Target, an archaeal HD/PDEase domain-containing protein: MNLKTLDQTIRSFLSTDGQKFYDWLLTLSPYLDAANQMVIVRMGYNDHGLIHSKIVTLNALQILDILKDDVPPTIIQEKLGNYTDVQVVVTAGAFLHDIGNMVHRGEHIMHSCYLASQLLLPALPEYTASPAQMLSEILHCIYAHHGDTHCLTTEAGIVTVADGCDMAQGRARIPYQLGKIDIHSVSALAIKKVIISRGQKKPLKIEVHMDSRAGIFQIQEVLGKKMKTSGLIDSVEIVGIHRKKRLPITI

Starting design, a 68-residue minibinder: MTLLEEYKEGKLTLSMFLYLMDRYKKGEATPDEVAVLREFIYDMQVGLSEGNYDVDQEDLEKFFKDFN

In silico complex, binder last:
């Protein structure tokens, strides 16, 4: 999917006010390009820049749309805001989660919280009636997304799972091209695409299409880790697809 | 269920797979454990032969030499 089509699809999930907020977020794209220069070009990491941020944003909005009636957003459940506020939080959390790579991949979660706070503080009053509360919700999404901290909100769980869904072959190419050949890089090559849809037994289904069953290890190590901290494990079914065979994945 | 069936059904963990690799390198792997490693190699080789990977086949074959 090209960047133009990706933006159009993201917009299709957003209210009119949510689209205005996303347009503002897009003005921050040069910072994500700088982060990409730091970690991909200099450190040899996978793409953590603008394309990754937009993919995670789309994944998060798809997950939010599917789950909204079965797993109420924390902002709604706790009466902290409206659904546009939920979209602002999820979109900002997903879009900005890796912006701290501008500084260094090491400690990037903490860098992202500081940078996002500075960038969001002057802008949020234009997009929400509760800018301090929504900033707190966004920063928690960023803090908890890596799979090392239990998510305290549904919104953070959504961003965390959305990030875990970005594991297709392109994500493995950079470590492989730098000569890092191990079981993790090989299993990542096996992932062809990830499809987010409404589930049958659980509200959300994540289909992982694989060219090799070795992709199961990538599912376990990337998505599985994030599922365990997301708070959404009971709402999601994960299915591996290999040569048209369905492999139910238990996390 | 056998280890091979666990692998084929998506139930074998990466930790168990790494354990099997270690047992193989030490010459302690049972035939059932070796079958898992061979099936993994076969899966990756089939994917390469079908042109499903955007990678250098020579580099991937170098990785597979570590199992023999």
């Amino acid at each position: 999917m090209n960047l133009k089509t990706l933006d159009q699809t993201i917009r299709s999930f957003l209210s009119t006010d949510g689209q205005k907020f996303y347009d503002w977020l897009l003005t921050l794209s040069p910072y994500l390009d700088a982060a990409n220069q730091m970690v991909i070009v200099r450190m040899g990491y996978n793409d953590h820049g603008l394309i990754h941020s937009k993919i995670v944003t789309l994944n998060a909005l798809q997950i939010l749309d599917i789950l909204k009636d079965d797993v109420p957003p924390t902002i709604i459940q706790e009466k902290l805001g409206n659904y546009t506020d939920v979209q602002v939080v999820v979109t900002a959390g997903a879009f900005l989660h890796d912006i701290g790579n501008m500084v260094h991949r090491g400690e990037h979660i903490m860098h992202s919280c500081y940078l996002a706070s500075q960038l969001l503080l002057p802008a949020l009053p234009e997009y929400t009636a509760s800018p301090a509360q929504m900033l707190s919700e966004i920063l928690h999404c960023i803090y908890a997304h890596h799979g090392d901290t239990h998510c305290l909100t549904t919104e953070a769980g959504i961003v965390t799972v959305a990030d875990g869904c970005d594991m297709a072959q392109g994500r493995a190419r950079i470590p492989y091209q730098l000569g890092k050949i191990d079981i993790h890089s090989v299993s990542a090559l096996a992932i062809k695409k990830v499809i987010i849809s409404r589930g049958q037994k659980k509200p959300l289904k994540i289909e992982v299409h694989m060219d090799s069953r070795a992709g199961i290890f990538q599912i376990q190590e990337v998505l599985g880790k994030k599922m365990k901290t997301s708070g959404l494990i009971d709402s999601v079914e994960i299915v591996g697809i290999h040569r048209k065979k369905r492999l139910p994945i238990t996390i | 269920m056998t280890l091979l069936e666990e692998y084929k059904e998506g139930k074998l963990t990466l930790s168990m797979f790494l354990y099997l690799m270690d047992r193989y390198k030490k010459g302690e792997a049972t035939p059932d454990e070796v079958a898992v490693l061979r099936e993994f190699i076969y899966d990756m080789q089939v994917g390469l032969s079908e042109g499903n990977y955007d990678v250098d086949q020579e580099d991937l074959e170098k990785f597979f030499k570590d199992f023999n």

The site centres on a hydrophobic patch formed by the target's helical residues I183, V186, L189, A214 and F217, bordered by polar D211, S212, R213 and Q220. Below, residues numbered up to 68 are the binder's, and higher numbers are the target's. All structures and binding changes are computed, and none has been checked by experiment.

Q: Is Y7→F/E28→T/N52→D/L60→Y a predicted upgrade over the starting design?

A: No, it's a downgrade. Y7, in helix 1, lies against R213 and F217 and hydrogen-bonds to the A214 backbone, which phenylalanine's side chain cannot do. Loop residue N52 rests on D211, where aspartate might be repelled. L60 bonds to Y176 through its backbone, and E28 has no lasting contact. The variant cannot be placed reliably, so the cause is unresolved.

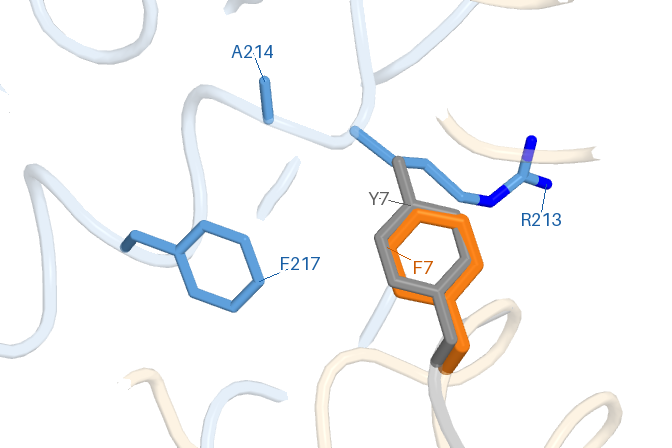
Y7→F near R213, A214 and F217, with the old side chain gray, the new one orange and target residues blue. Dashes in these pictures mark polar contacts in a single prediction; the description keeps to bonds found in a majority of the models.

Q: Is Y7→F/F17→I/N52→D/V55→I expected to bind less or more avidly than the working design?

A: Less avidly. F17, in helix 2, covers I183 and F217, and isoleucine offers less surface for that. V55 sits in a loop against Y176 and L189. The new contacts are uncertain, and neither repeated substitution, Y7→F or N52→D, can be singled out.

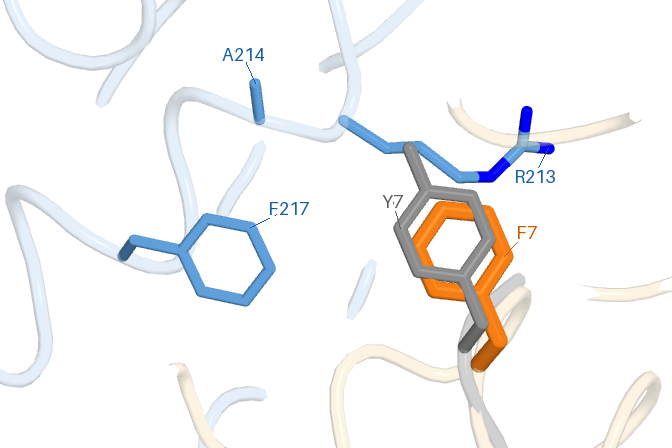
Y7→F beside target R213, A214 and F217.

Q: How is predicted binding affected by Y7→W/D43→K?

A: Negatively. D43, in helix 3, touches S212 and forms a salt bridge with R213. Lysine would bring a positive charge up to that arginine, while tryptophan needs more room than Y7. Either could hurt, though no dependable pose shows how.

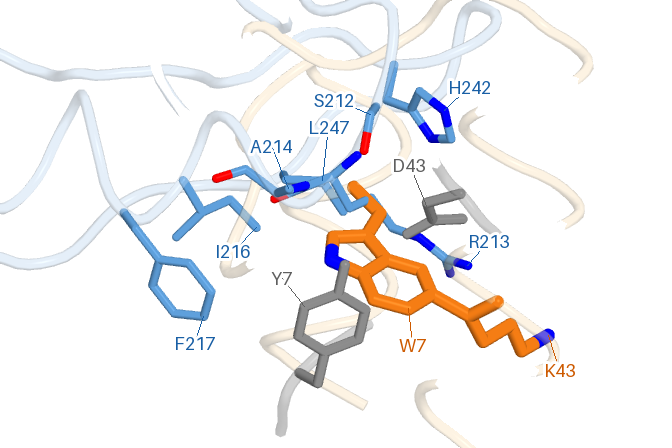
Y7→W/D43→K laid onto the earlier pose, near S212, R213 and F217.

Q: Would E9→L/V55→I leave the binder binding any differently in the model?

A: Yes, more weakly. Leucine cannot keep the salt bridge from helix 1's E9 to K245, and isoleucine adds bulk beside Y176 and L189. How the variant sits is unclear, so both remain suspects.

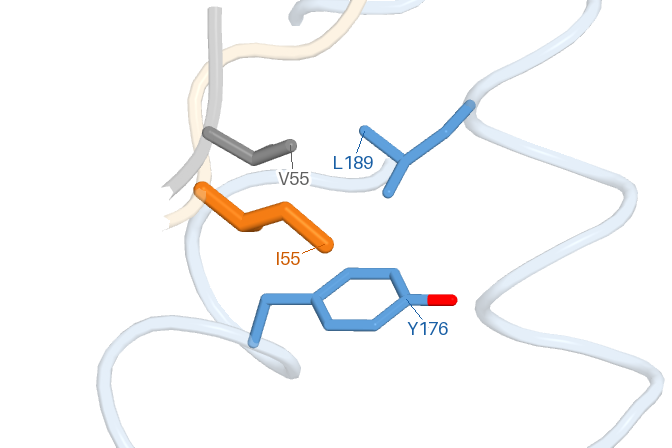
V55→I beside target Y176 and L189.

Q: Is computed binding lower or higher after Y7→L/L12→I/D43→N/M44→E?

A: Lower. Position 7 loses its ring and 43 its charge, and branching moves closer to the backbone at loop residue 12, which bonds to Q220. M44 lies on V186, a nonpolar surface likely to suit glutamate poorly. With the pose unsettled, that remains an inference.

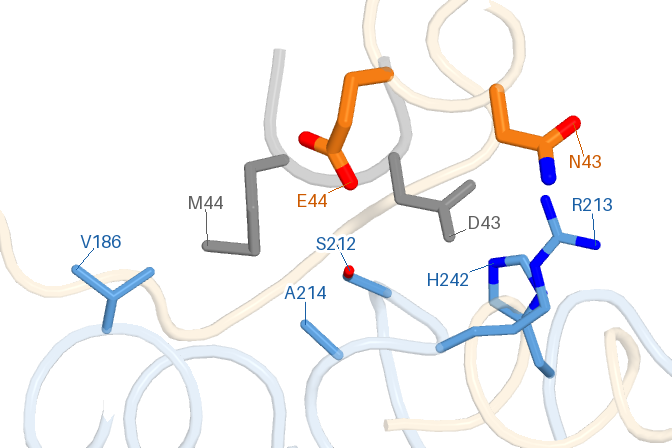
M44→E and D43→N laid onto the earlier pose, near V186, S212 and R213.

Q: Does K8→R/D43→Q count as a predicted upgrade?

A: No, it's a downgrade, and the starting sequence remains the working design. K8 leans on R213, and arginine keeps its charge in a bulkier form. Glutamine is longer than D43 and neutral, so it may fit the S212–R213 edge less well. No clear placement emerges to confirm this.

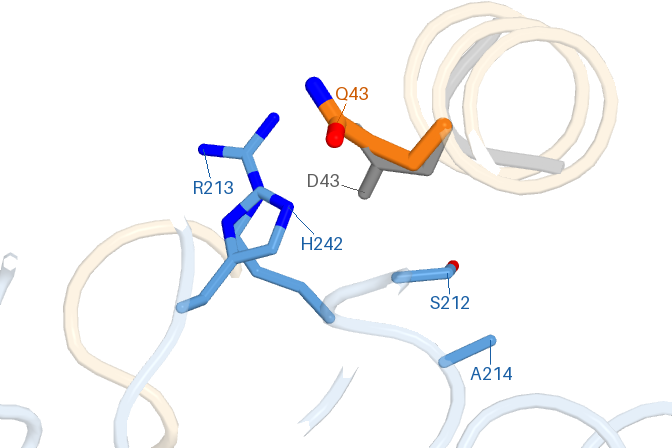
D43→Q laid onto the earlier pose, near S212, R213 and A214.

Q: Does the model have M44→I/G47→N/D59→Q/L60→M binding less or more avidly?

A: More avidly, and this becomes the working design. In helix 3, I44 keeps the V186 contact, while N47 reaches D211 and S212, where glycine had no lasting contact. In helix 4, positions 59 and 60 trade Y176 for I181, and Q59 hydrogen-bonds to the G179 backbone.

V55 also gains I181, although the Y7–A214 bond and the K8–R213 and Y53–D211 contacts go. The added coverage plausibly outweighs those losses, but the credit belongs to the group.

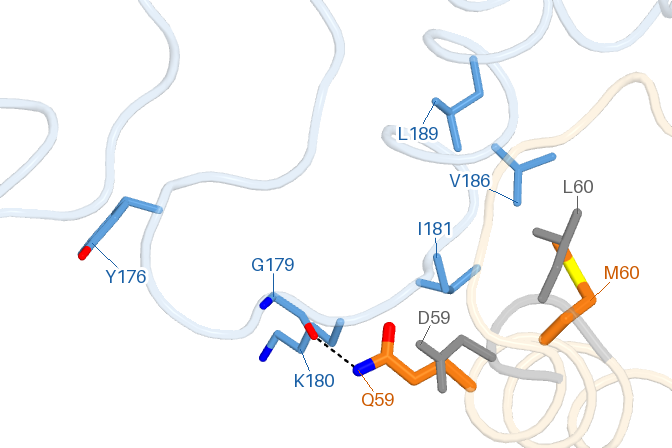
D59→Q and L60→M near Y176, G179 and I181.

Q: What does Y7→F/Y53→F do to predicted binding?

A: It improves it, and both substitutions are carried forward. Each removes a hydroxyl. F7 keeps R213 but leaves F217. Loop residue Y53 touched V186, L189 and A190 and bonded to the V186 backbone, whereas F53 settles on L189, a good match for a nonpolar ring.

Elsewhere, K8 regains R213 and bonds to it through the backbone, N47 leaves S212, and D43 exchanges its R213 salt bridge for a hydrogen bond to S212. That salt bridge thus seems dispensable, and Y7→F can evidently be part of a gain.

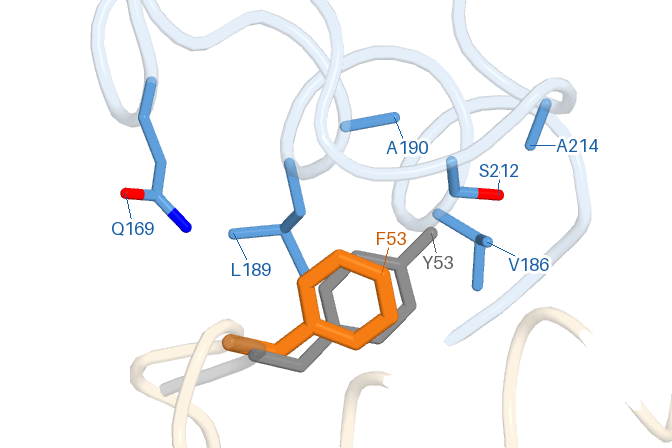
Y53→F near V186, L189, A190 and S212.

Q: Would E9→L/F17→M be expected to change how the binder holds the target?

A: Yes, it holds more weakly. E9 by now only grazes L247, and L9 only grazes P248. M17 keeps F217 but loses I183, which suggests that a broad ring is better at spanning the two. N47 gains contact with S212 and a hydrogen bond to R243, without offsetting the loss.

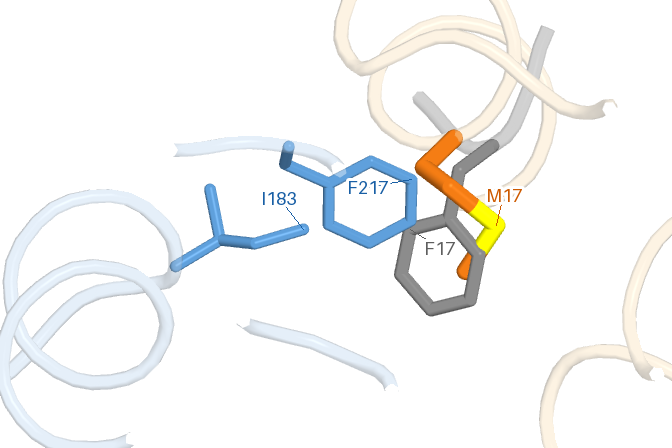
F17→M beside target I183 and F217.

Q: Is predicted binding lower or higher after D43→N/N47→E/N52→D/Q59→D?

A: Much lower. In the working design, D43 hydrogen-bonds to S212 and the R213 backbone, N47 and N52 both lie against D211, and Q59 touches I181. The variant has no trustworthy pose, but placing carboxylates at both 47 and 52, next to acidic D211, is a likely source of repulsion.

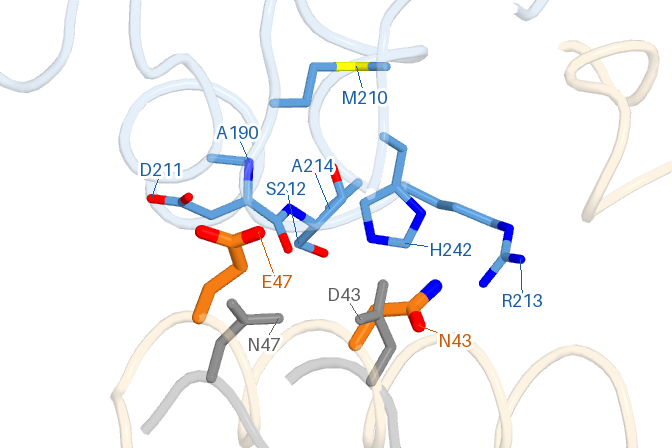
D43→N and N47→E laid onto the earlier pose, near D211, S212 and R213.

Q: Is M21→K/K62→D a computed upgrade over the working design?

A: Yes, it's an upgrade, and the pair is kept. Neither position 21 in helix 2 nor 62 in helix 4 keeps in contact with the target, before or after. N47 gains a hydrogen bond to R243 and F53 reaches S212. Any effect is presumably indirect, as the substituted residues' own contacts don't explain it.

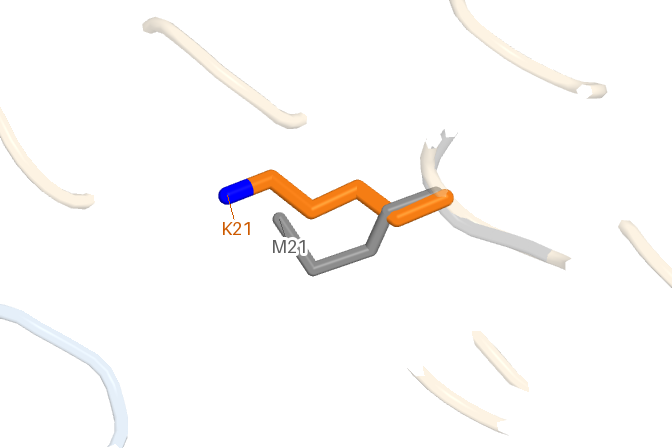
M21→K, with no target residue close enough to draw.

Q: Should F7→L/L12→M/L14→G/F63→K bind less or more avidly, by prediction?

A: Far less avidly. L14, in helix 2, fits against I183, F217 and E221, and F63, in helix 4, spans I181, D182, I183 and V186. Glycine removes one nonpolar side chain and lysine puts a charge in place of the other. These probably matter more than the milder swaps beside R213 and Q220, though the variant's position is undetermined.

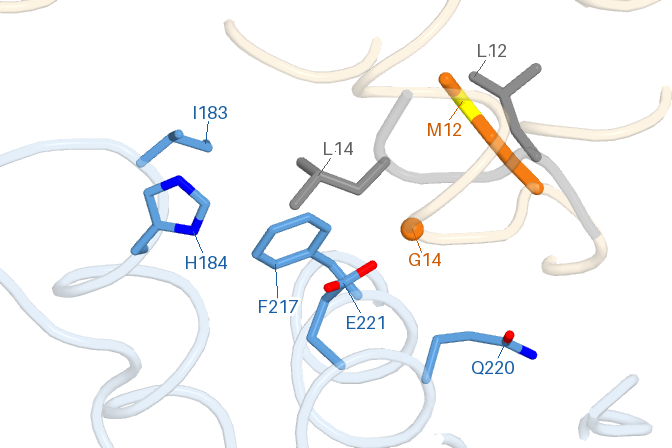
L14→G and L12→M near I183, F217, Q220 and E221.

Q: How does modelled binding respond to N47→E/D54→S?

A: Very negatively. N47 hydrogen-bonds to both the D211 backbone and R243. E47 forms a salt bridge with R243, but brings its charge close to D211. Loop position 54 goes from brushing L189 to a backbone bond with Y176.

E39 gains R213 and D43 recovers its salt bridge there, while D43 loses S212 and K8 its backbone bond to R213. The new salt bridges seem poor compensation for the charge clash and lost hydrogen bonds.

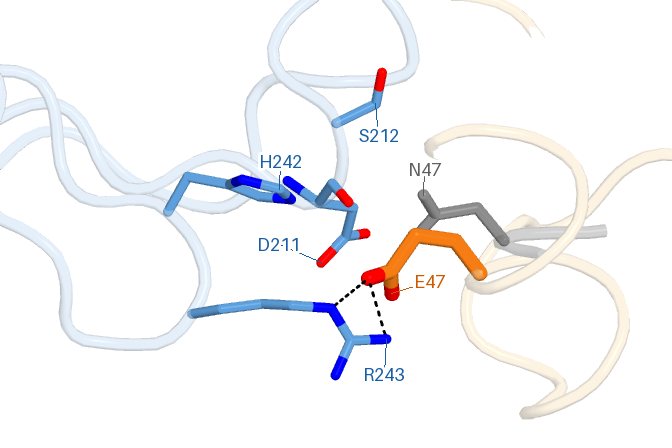
N47→E near D211, S212 and R243.

Q: Would L12→I/I44→M/F53→Y/Q59→D leave predicted binding any different?

A: Yes, much weaker, although most contacts persist. I12 keeps the backbone bond to Q220, M44 stays on V186, and D59 touches Y176 and I181, where Q59 only skimmed I181. Y53 retains L189 and A190 but loses S212, and N47 lets go of R243. Positions 44, 53 and 59 all revert to their starting residues, but the contacts hardly explain so large a drop.

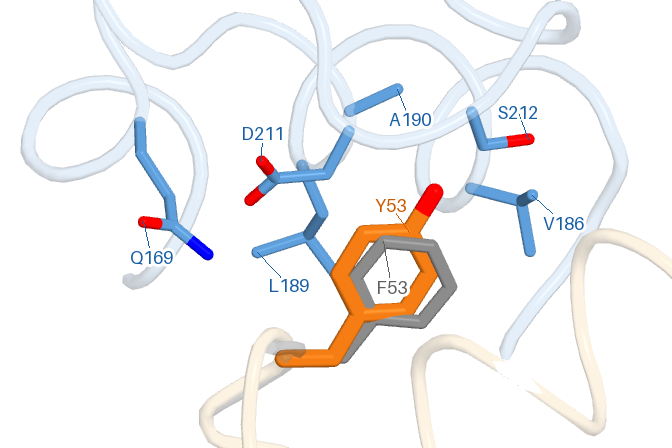
F53→Y near L189, A190 and S212.

Q: Is expected binding lower or higher after D43→H/F63→G?

A: Far lower. Histidine is bulkier than D43 and may not reproduce its hydrogen bonds to S212 and R213. Glycine removes the ring that covers I181, D182, I183 and V186, and may loosen helix 4. The model cannot seat this variant with confidence, so the two effects stay entangled.

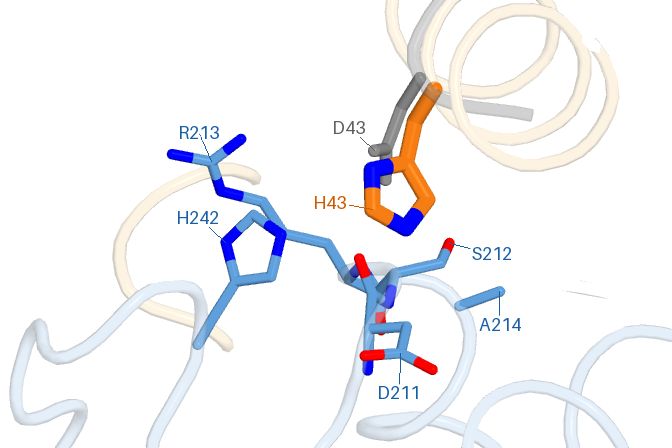
D43→H laid onto the earlier pose, near S212, R213 and A214.

The best design overall comes from trial 11 and carries Y7→F/M21→K/M44→I/G47→N/Y53→F/D59→Q/L60→M/K62→D. It is predicted to bind far better than the start, with a confidently modelled interface.

Final design: MTLLEEFKEGKLTLSMFLYLKDRYKKGEATPDEVAVLREFIYDIQVNLSEGNFDVDQEQMEDFFKDFN

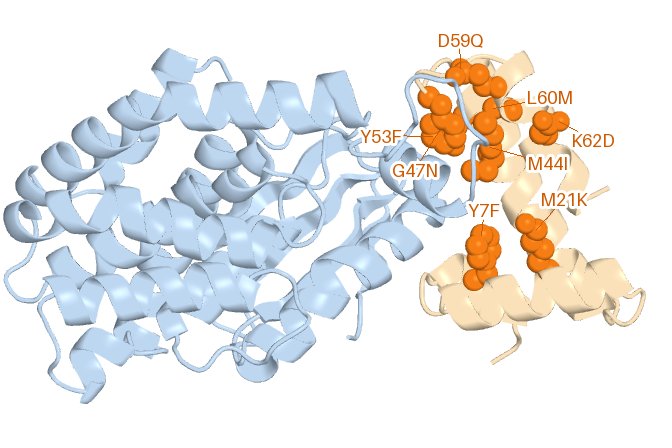
The whole final complex, target pale blue and binder pale orange, with side chains that differ from the start as orange spheres.

Q: What does this target want from a binder?

A: The predictions favor broad nonpolar coverage of the central patch. Binder L14, F17 and F40 gather on target I183 and F217, F63 spans I181 to V186, I44 meets V186, M60 meets I181, and F53 covers L189 and A190. F7 rests on R213, while positions 8 and 12 make backbone bonds to R213 and Q220.

At the polar edge, they favor short hydrogen-bonding side chains: aspartate at 43 for S212 and the R213 backbone, and neutral asparagine at 47, between D211 and R243, and at 52, beside D211. The longer E50 supplies a salt bridge to R243.

They disfavor acids at 47 and 52, replacing D43, giving up the rings at 17 and 63, and putting glycine or charges on the hydrophobic patch. Since every trial combines substitutions, each of these preferences is an inference from changes made together.